The target was a globin from Bacillales.

Target sequence: MLQPFAPDQTPYELIGGAETVQRLVNAFYKRVGQHPDLKPIFPEDLTPVARRQYKFLTQFFGGPPLYSQEYGPPMLRARHMPFPITPKRARAWLSCMSEALEEAGIEEPIRGFLFERLTMTAHHMINTPDDEEAAPRKSIDPGRE

Starting binder sequence: ERIPSFEEIAEKNPNLVLLFRLAAFFFKQSGPKSDEAIKKFAESIKKFAKKMTKDPELLNSFYRFLLSFFRSRQ

Predicted structure:
């Protein structure tokens, strides 16, 4: 007999909800602000991106749909990103995320599984090969919206 | 051959229960899937399960359980 195991908990609930996601975001952006491959492509003030990431990760783990309520579907938002996303930057992003997941107190096996799901997401966002990343890129034009 | 029950898998390795719960959540989010996509998803979960047990019979049983469960949810 295959007993239907209907999960009544989301990953969000399993890791500790809003408090854990906030710790994760804080630990993540502490590292982004110091990472040589990421710091140059992120704003000086990380507060707005950290708030957006909090909403994204909350929703990604199955919590309240905070991201979609404010920004619309994540796929549409990703297609309008102004920054080149290279394999090197994706690896840096994932390195920061891996350490942040541990610092946030998310335990195995949940930590490794969530990291694997986030790895797939980061790789889907790659839009530029590494050799083009070596060419200079200019900062975001502040007059564009 | 025989598809093991969830209880049999849980008795042998409770961490596979948790892995199944996580996998079921992410499977549910992606909508309808072809049988090929189901196989690929189940294979990725089995690959992760190899970090939790070296028992090849248990891994194969878990994979068959996953396939049966995900196919029944289409």
């Amino acid at each position: 007999m295959l007993q239907p195991f209907a999960p009544d908990q989301t990953p969000y609930e399993l890791i500790g909800g809003a408090e854990t996601v906030q710790r994760l975001v804080n630990a993540f952006y502490k590292r982004v602000g110091q990472h040589p491959d990421l710091k140059p492509i992120f704003p000086e003030d990380l507060t707005p991106v950290a708030r957006r990431q909090y909403k994204f990760l909350t929703q990604f783990f199955g919590g309240p749909p905070l991201y979609s309520q404010e920004y619309g579907p994540p796929m549409l938002r990703a297609r309008h990103m102004p920054f080149p996303i290279t394999p090197k930057r994706a690896r840096a992003w994932l390195s920061c995320m891996s350490e942040a997941l541990e610092e946030a107190g998310i335990e195995e096996p949940i930590r490794g599984f969530l990291f694997e799901r986030l790895t797939m997401t980061a790789h889907h966002m790659i839009n530029t090969p590494d050799d083009e990343e070596a060419a200079p890129r200019k900062s975001i034009d502040p007059g564009r919206e | 051959e025989r598809i093991p029950s969830f209880e049999e898998i849980a008795e042998k390795n409770p961490n596979l229960v948790l892995l199944f719960r996580l996998a079921a959540f992410f499977f549910k989010q992606s909508g309808p899937k072809s049988d090929e996509a189901i196989k690929k998803f189940a294979e990725s979960i089995k690959k992760f399960a190899k970090k939790m047990t070296k028992d090849p019979e248990l891994l194969n049983s878990f994979y068959r359980f996953l396939l049966s469960f995900f196919r029944s949810r289409q």

Nothing was measured in a lab: every structure and every outcome below came from computational prediction.

## Round 1: F26T

The mutation F26T replaced a ring on the binder's second helix that lay against the target's Pro11, Phe60, Phe113, Leu114 and Arg117. The design ranked lower, so the starting design remained the running best. Thr26 reached only Arg117, which also took a hydrogen bond from binder Gln29. Threonine was probably too small and polar to fill this largely hydrophobic pocket.

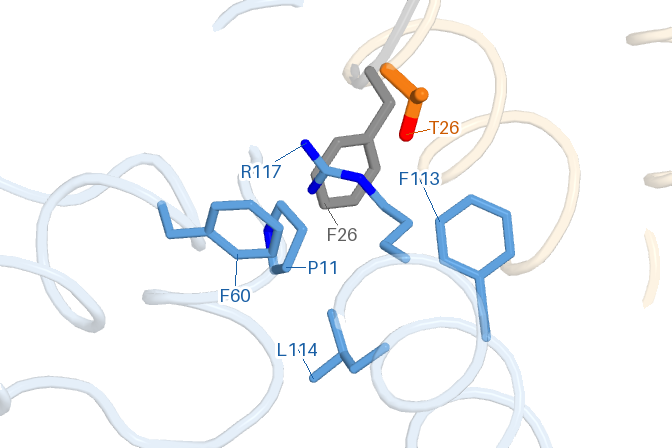
F26T beside target Pro11, Phe60, Phe113, Leu114 and Arg117, with the old side chain in gray, the new one in orange and target residues in blue. Here and below, any dashes link polar atoms that lie close in one sampled model; the description keeps to bonds found in a majority of the models.

## Round 2: R21L

Binder Arg21, also on the second helix, rested on target Phe5 and hydrogen-bonded to Gln9 in the same loop. R21L brought a large predicted loss and was dropped. The complex could not be modelled with confidence, leaving no contacts to read. Leucine lacks arginine's reach, charge and hydrogen-bond donors, any of which might have mattered beside this partly polar loop.

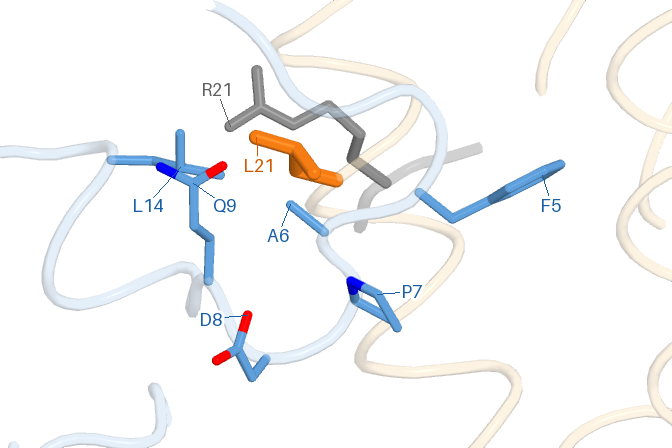
R21L with the target loop from Phe5 to Gln9, and Leu14.

## Round 3: F26W

F26W put a larger ring in place of binder Phe26, in the pocket lined by target Pro11, Phe60, Phe113, Leu114 and Arg117. The ranking hardly moved, and phenylalanine stayed. Trp26 kept all those contacts and added target Phe61, while binder Leu18 met target Leu14. The pocket apparently had room for a bigger aromatic group without rewarding it.

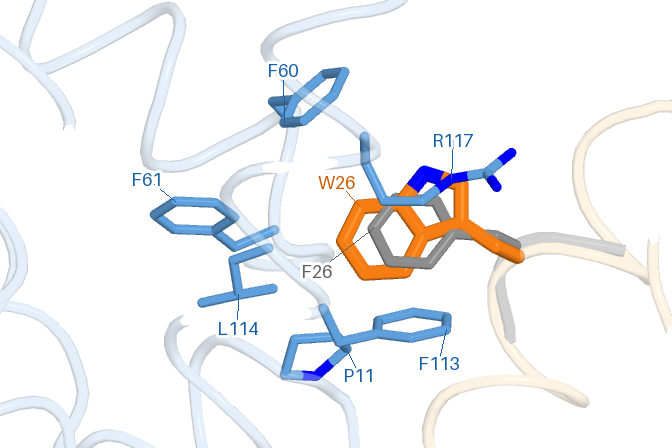
F26W among target Pro11, Phe60, Phe61, Phe113, Leu114 and Arg117.

## Round 4: R21M and F25L

R21M changed the binder's contact with target Phe5 and Gln9, and F25L replaced a ring one helical turn away that covered target Thr10, Pro11, Phe61 and Gly62. The pair ranked far lower and was discarded. No reliable binding mode emerged. Methionine, like leucine in round 2, could not donate a hydrogen bond to Gln9, but the lost ring may have contributed too.

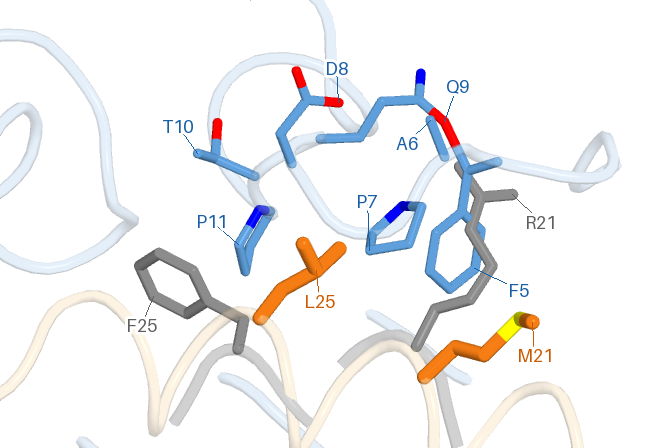
R21M and F25L along the target stretch from Phe5 to Pro11.

## Round 5: R21K and S44E

R21K again altered the binder residue touching target Phe5 and Gln9. With it came S44E on the third helix, where serine had made no lasting contact with the target. Together they were predicted to stabilize the complex, and this design became the running best.

Lys21 gave up Phe5 but kept the hydrogen bond to Gln9, while Glu44 just grazed target Arg117. Lysine preserved the positively charged donor that leucine and methionine lacked, and glutamate placed a complementary charge near the arginine. Either could have supplied the gain.

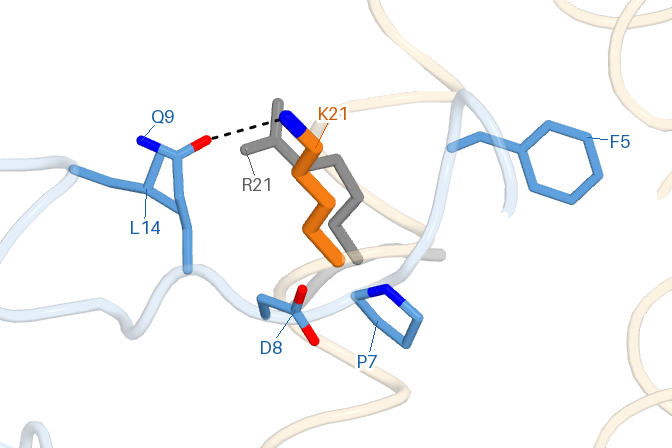
R21K near target Phe5, Pro7, Asp8, Gln9 and Leu14.

## Round 6: A23L and F26Y

A23L enlarged a second-helix alanine that only brushed target Phe113, and F26Y added a hydroxyl to the binder ring in the Phe60 and Phe113 pocket. The combination was expected to reduce affinity sharply and was not kept.

Leu23 still made only glancing contact. Tyr26 stayed against target Pro11, Phe113 and Arg117 and hydrogen-bonded to the Phe60 backbone, but no longer packed against Phe60 or Leu114. Binder Phe20 also left target Pro7. Either a polar group in the pocket or extra bulk at position 23 might have disturbed the fit.

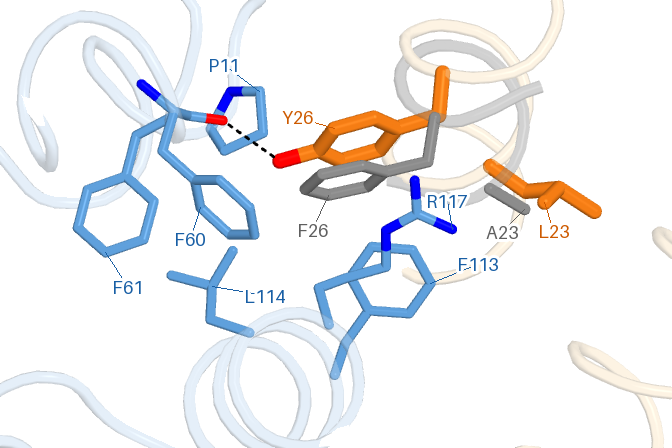
F26Y and A23L with target Pro11, Phe60, Phe61, Phe113, Leu114 and Arg117.

## Round 7: F69Y

Phe69, on the binder's fourth helix, leaned on target Pro7. F69Y left the ranking essentially unchanged, so the running best stood. Tyr69 touched the proline more lightly, suggesting that this peripheral site was fairly indifferent to an added hydroxyl.

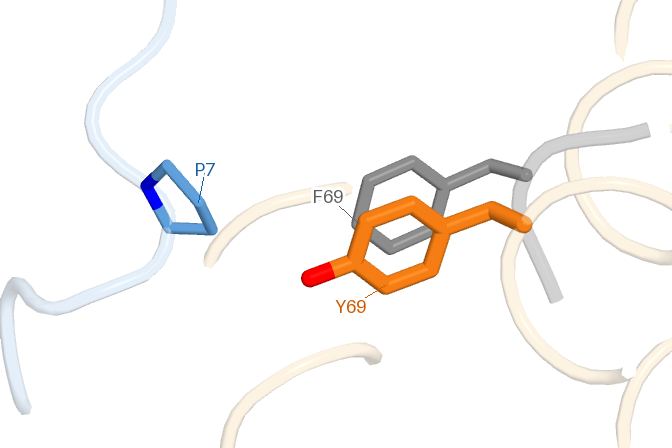
F69Y next to target Pro7.

## Round 8: F26L and E44D

F26L removed the binder's ring from the pocket around target Phe60 and Phe113, while E44D shortened the acid that skimmed target Arg117. A large predicted loss followed, and neither was retained. The binder's placement became too uncertain to interpret. Leucine may have filled the pocket poorly despite being hydrophobic, though the shorter reach of aspartate could not be ruled out.

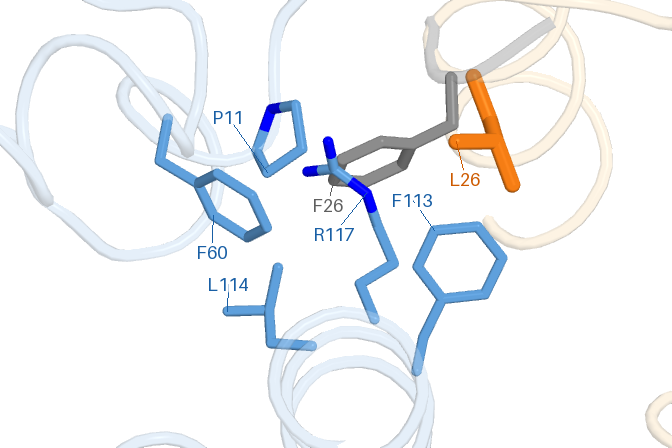
F26L amid target Pro11, Phe60, Phe113, Leu114 and Arg117.

## Round 9: L19I

L19I moved the branch point of a side chain on the binder's second helix that sat against target Phe113. This design ranked higher and took over as the running best. Ile19 held on to Phe113 and also reached target Pro109. Since size and hydrophobicity were unchanged, the gain probably came from a shape better suited to spanning these residues on adjacent turns of the target helix.

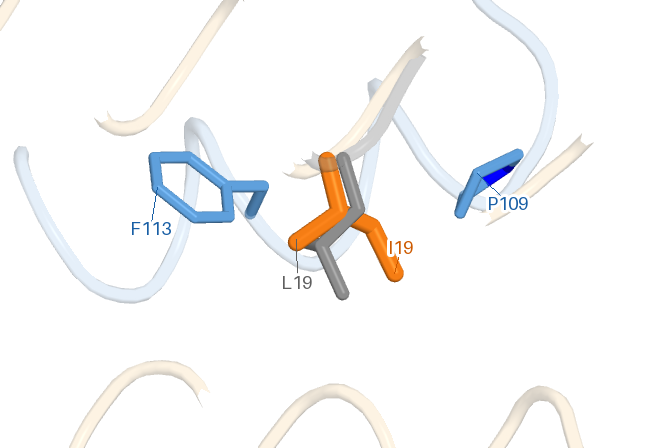
L19I against target Pro109 and Phe113.

## Round 10: F25I and F48L

F25I replaced the binder ring over target Thr10, Pro11, Phe61 and Gly62. F48L replaced another, on the third helix, that lay across target Pro109, Gly112, Phe113 and Glu116. The pair was predicted to destabilize the complex severely and was set aside. No dependable model of the interface resulted. Flat rings can lie close over glycines, so branched side chains may have fitted poorly at either site.

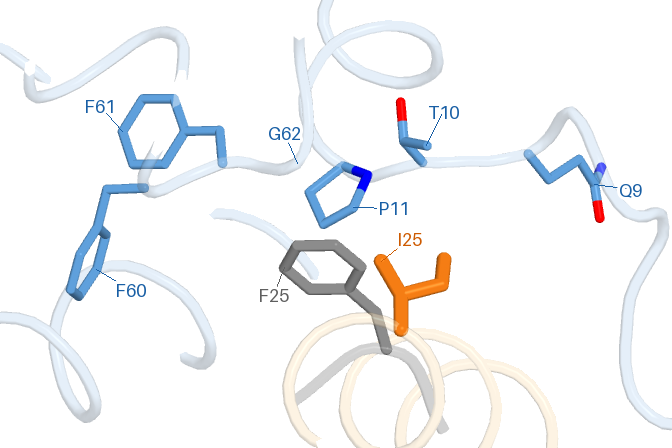
F25I with target Gln9, Thr10, Pro11, Phe60, Phe61 and Gly62.

## Round 11: L18E and L22Y

Two leucines on the binder's second helix changed: L18E at a contact with target Pro109, and L22Y amid target Pro11, Leu14, Ile110 and Phe113. The design fell far below the running best and was rejected.

Glu18 had no stable contact, and Tyr22 traded Pro11 for Pro109. Binder Gln29 gained a hydrogen bond to the target Phe60 backbone, but binder Asn15, Ile19 and Lys21 lost their respective contacts with Pro109, Phe113 and Gln9. A charge beside a nonpolar patch, an oversized ring, or both may have shifted the helix.

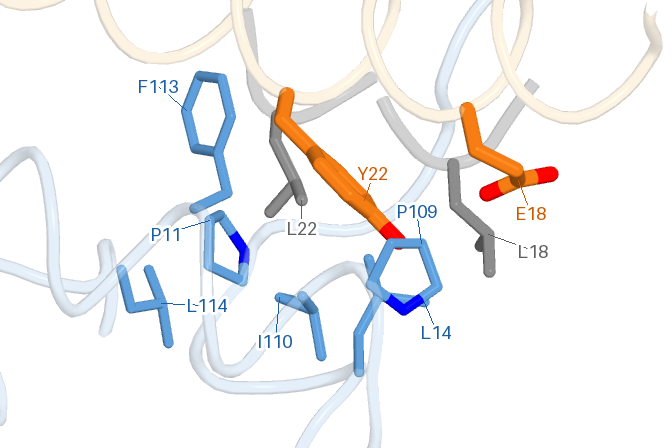
L18E and L22Y near target Pro11, Leu14, Pro109, Ile110, Phe113 and Leu114.

## Round 12: A23M

In the running best, binder Ala23 was nestled against target Phe113. A23M was expected to reduce affinity greatly, and alanine stayed. Met23 still touched Phe113, and binder Phe20 picked up target Phe5. However, binder Ala24 lost target Pro7, binder Ile45 lost Phe113, and the salt bridge from binder Lys51 to target Glu116 broke. The longer side chain probably wedged the surfaces apart, which would also fit the result with leucine in round 6.

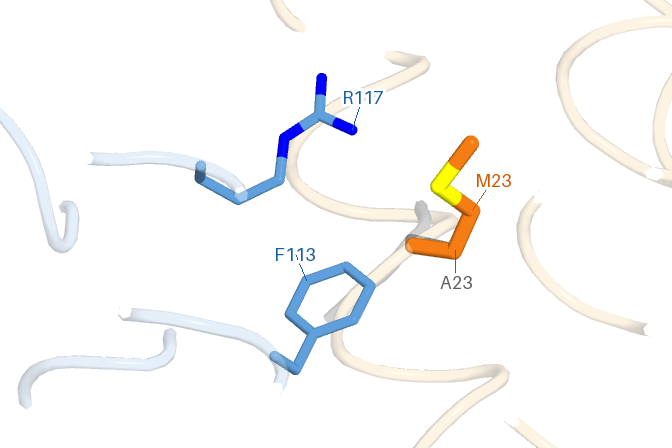
A23M beside target Phe113 and Arg117.

## Round 13: F26E

F26E introduced an acid where binder Phe26 contacted target Pro11, Phe60, Phe113, Leu114 and Arg117. It ranked lower and was not carried forward. Glu26 formed a salt bridge with Arg117 but abandoned the rest of the pocket. Elsewhere, binder Phe20 and Lys21 gained contacts, while Ala24 and Phe48 lost some. The charge pair apparently could not repay the lost hydrophobic packing.

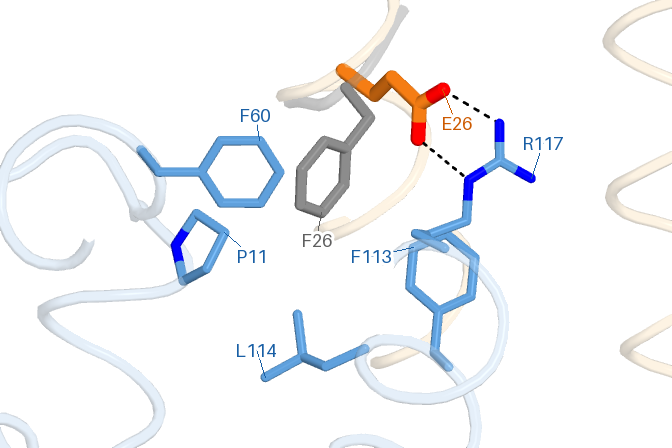
F26E with target Pro11, Phe60, Phe113, Leu114 and Arg117.

## Round 14: F6I and L22V

F6I altered the binder's first helix where it met target Phe5, and L22V shortened the side chain among target Pro11, Leu14, Ile110 and Phe113. The predicted effect was neutral, and the running best was retained.

Ile6 lost steady contact, whereas Val22 kept every partner but Leu14. Binder Phe26 slipped off Pro11, and a salt bridge between binder Glu44 and target Arg117 disappeared. These contacts seemed dispensable, and position 22 appeared to tolerate a smaller aliphatic residue.

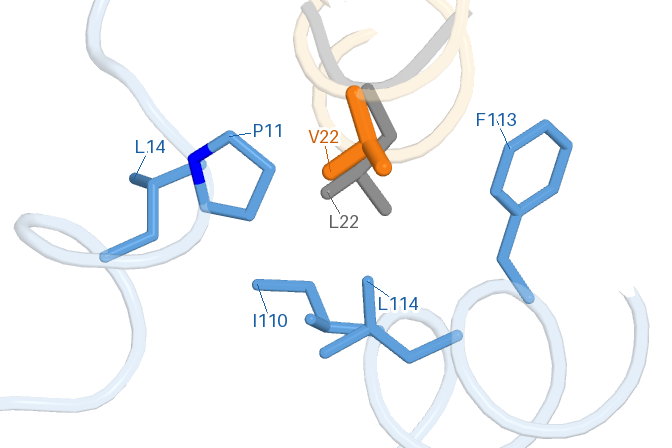
L22V among target Pro11, Leu14, Ile110, Phe113 and Leu114.

## Round 15: N15F and F25L

N15F placed a ring early in the binder's second helix, where asparagine touched target Pro109. F25L took one away from target Thr10, Pro11, Phe61 and Gly62. The result was a steep predicted loss, and both were dropped.

Phe15 still met Pro109, but Leu25 reached only Pro11. Binder Ile19 lost target Pro109 and Phe113, and binder Phe6 lost target Phe5. Poor coverage by Leu25 was a plausible cause, although Phe15 might also have displaced the helix.

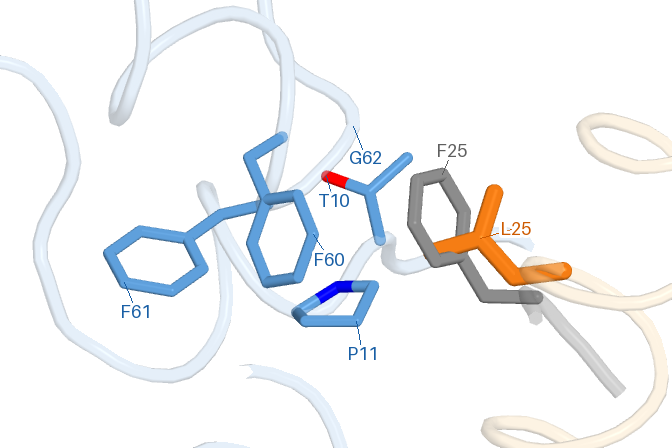
F25L near target Thr10, Pro11, Phe60, Phe61 and Gly62.

## Round 16: F25V

F25V was the sole mutation, at the binder ring spanning target Thr10, Pro11, Phe61 and Gly62. The design ranked much lower, leaving the running best in place.

Val25 kept Thr10 and Pro11 but fell short of Phe61 and Gly62, and binder Asn15 and Leu22 also lost contacts. New hydrogen bonds from binder Gln29 to the target Gln59 and Phe60 backbone did not compensate, nor did binder Glu44 meeting target Met120. As with leucine and isoleucine earlier, hydrophobicity without a ring's shape and reach seemed insufficient.

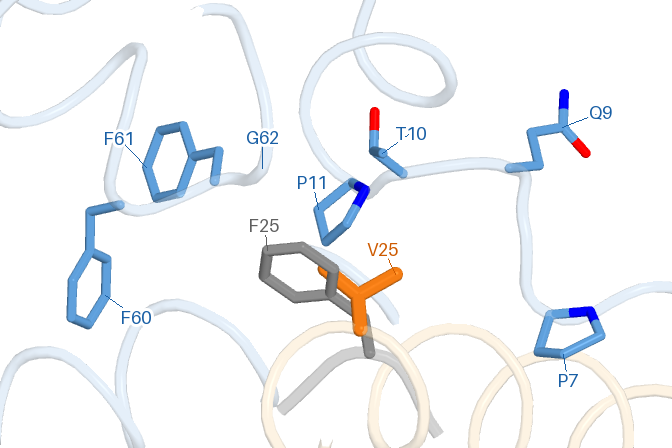
F25V with target Pro7, Gln9 to Pro11, and Phe60 to Gly62.

## Round 17: F25H and F69Y

F25H changed the binder ring over target Thr10, Pro11, Phe61 and Gly62, and F69Y changed the one against target Pro7. The pair was expected to enhance affinity and became the new running best.

His25 packed against Pro11 and Phe61 and hydrogen-bonded to the backbone of target Phe60 and Gly62, while Tyr69 stayed on Pro7. Binder Lys21 gained Pro7 and a salt bridge to target Asp8, and binder Gln29 bonded to the target Gln59 backbone. Binder Leu22 lost Leu14, and Phe26 lost Pro11.

F69Y alone had been neutral in an earlier background, which pointed to His25 as the likelier source of the gain. Histidine probably suited the site by keeping a flat ring while offering polar atoms to the backbone at the end of a target helix.

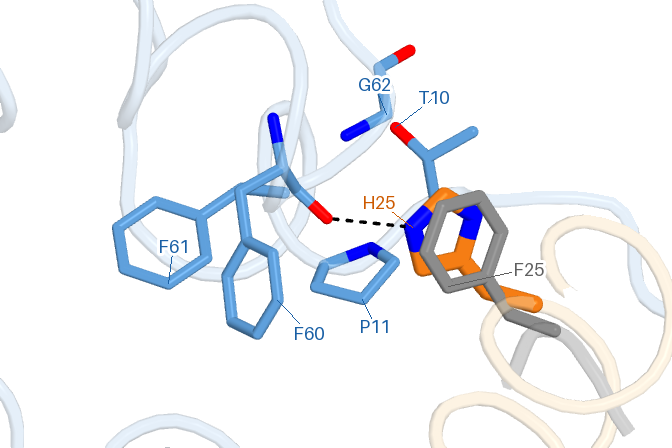
F25H beside target Thr10, Pro11, Phe60, Phe61 and Gly62.

## Round 18: L18I and K51R

L18I reshaped a binder contact with target Pro109, and K51R changed the third-helix lysine paired with target Glu116. The design ranked about level with the running best and did not replace it. Ile18 moved to target Ile110, Arg51 preserved the salt bridge, and binder Leu22 regained target Leu14. Both mutations conserved the original chemistry, which likely explained the lack of change.

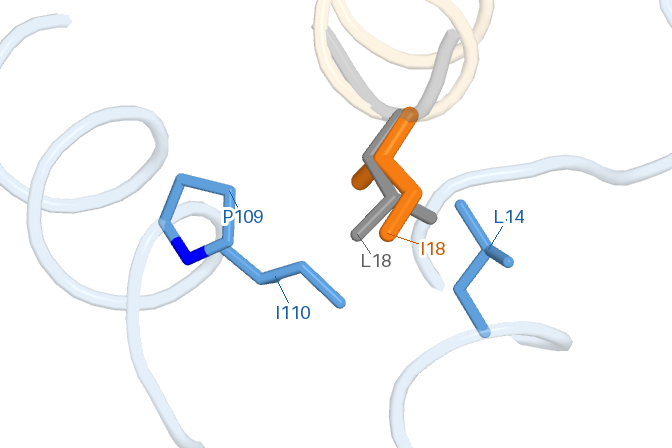
L18I near target Leu14, Pro109 and Ile110.

## Round 19: L22F and Q29N

L22F enlarged the binder side chain against target Pro11, Ile110 and Phe113. Q29N shortened the second-helix glutamine that hydrogen-bonded to the backbone of target Gln59 and Phe60. Together they were predicted to destabilize the complex markedly, and neither was kept.

Phe22 added target Leu14, Ile15 and Leu114, but Asn29 made no persistent contact, and binder Lys21 lost its salt bridge to target Asp8. Asparagine was probably too short to reach the backbone, and the ring may have crowded its site despite touching more of the target.

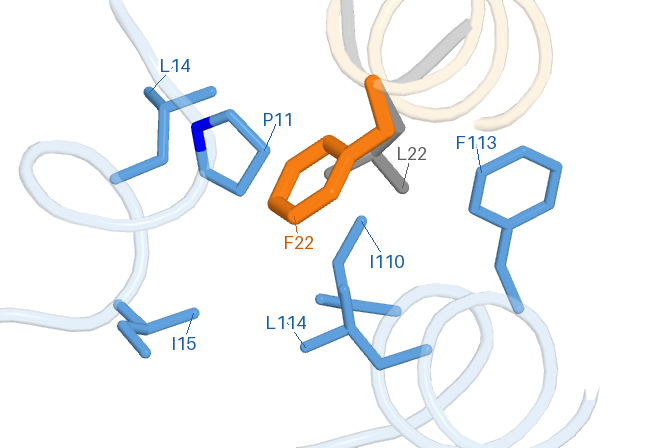
L22F among target Pro11, Leu14, Ile15, Ile110, Phe113 and Leu114.

## What the predictions favor

The best design overall came from round 17 and carried L19I, R21K, F25H, S44E and F69Y. It ranked far higher than the start, with a confidently predicted interface.

Final binder sequence: ERIPSFEEIAEKNPNLVLIFKLAAHFFKQSGPKSDEAIKKFAEEIKKFAKKMTKDPELLNSFYRFLLSYFRSRQ

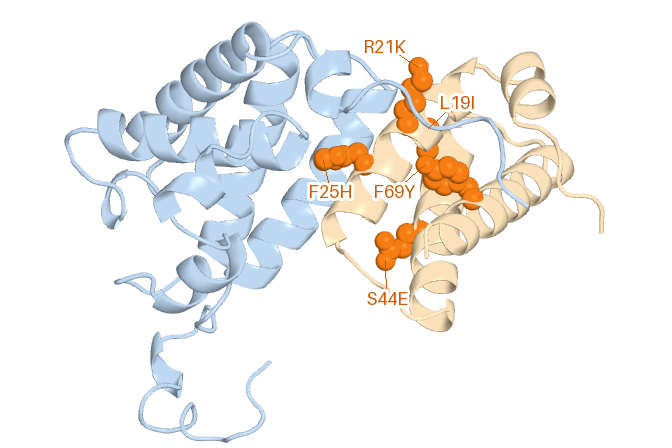
The whole final complex, with the target in pale blue, the binder in pale orange and the side chains that differ from the start as orange spheres.

The predictions favor a binder whose second helix, backed by the third, covers the hydrophobic surface around target Pro11, Phe60, Pro109 and Phe113. Binder position 26 wants a large, mostly nonpolar ring, either phenylalanine or tryptophan. Position 25 wants a flat ring too, with histidine also able to bond to the target backbone at Phe60 and Gly62. Isoleucine is preferred over leucine at 19, a modest aliphatic residue suits 22, and alanine suits 23. Phe48 lay over target Gly112 and Phe113, though it was never changed alone.

Around this core, the predictions favor a long, positively charged donor at binder position 21, facing target Asp8 and Gln9. The best design also had Gln29 reaching the target backbone, Glu44 opposite target Arg117 and Lys51 opposite target Glu116, although their separate contributions were not established. Binder positions 6 and 69 appeared more forgiving.

The changes to avoid are aliphatic residues at binder positions 21 and 25, bulk at 23, and small polar or acidic residues at 26. Rings at 22 are also suspect, though they were tried only alongside other mutations. In these predictions, an extra hydrogen bond or salt bridge did not make up for poorer packing in the core.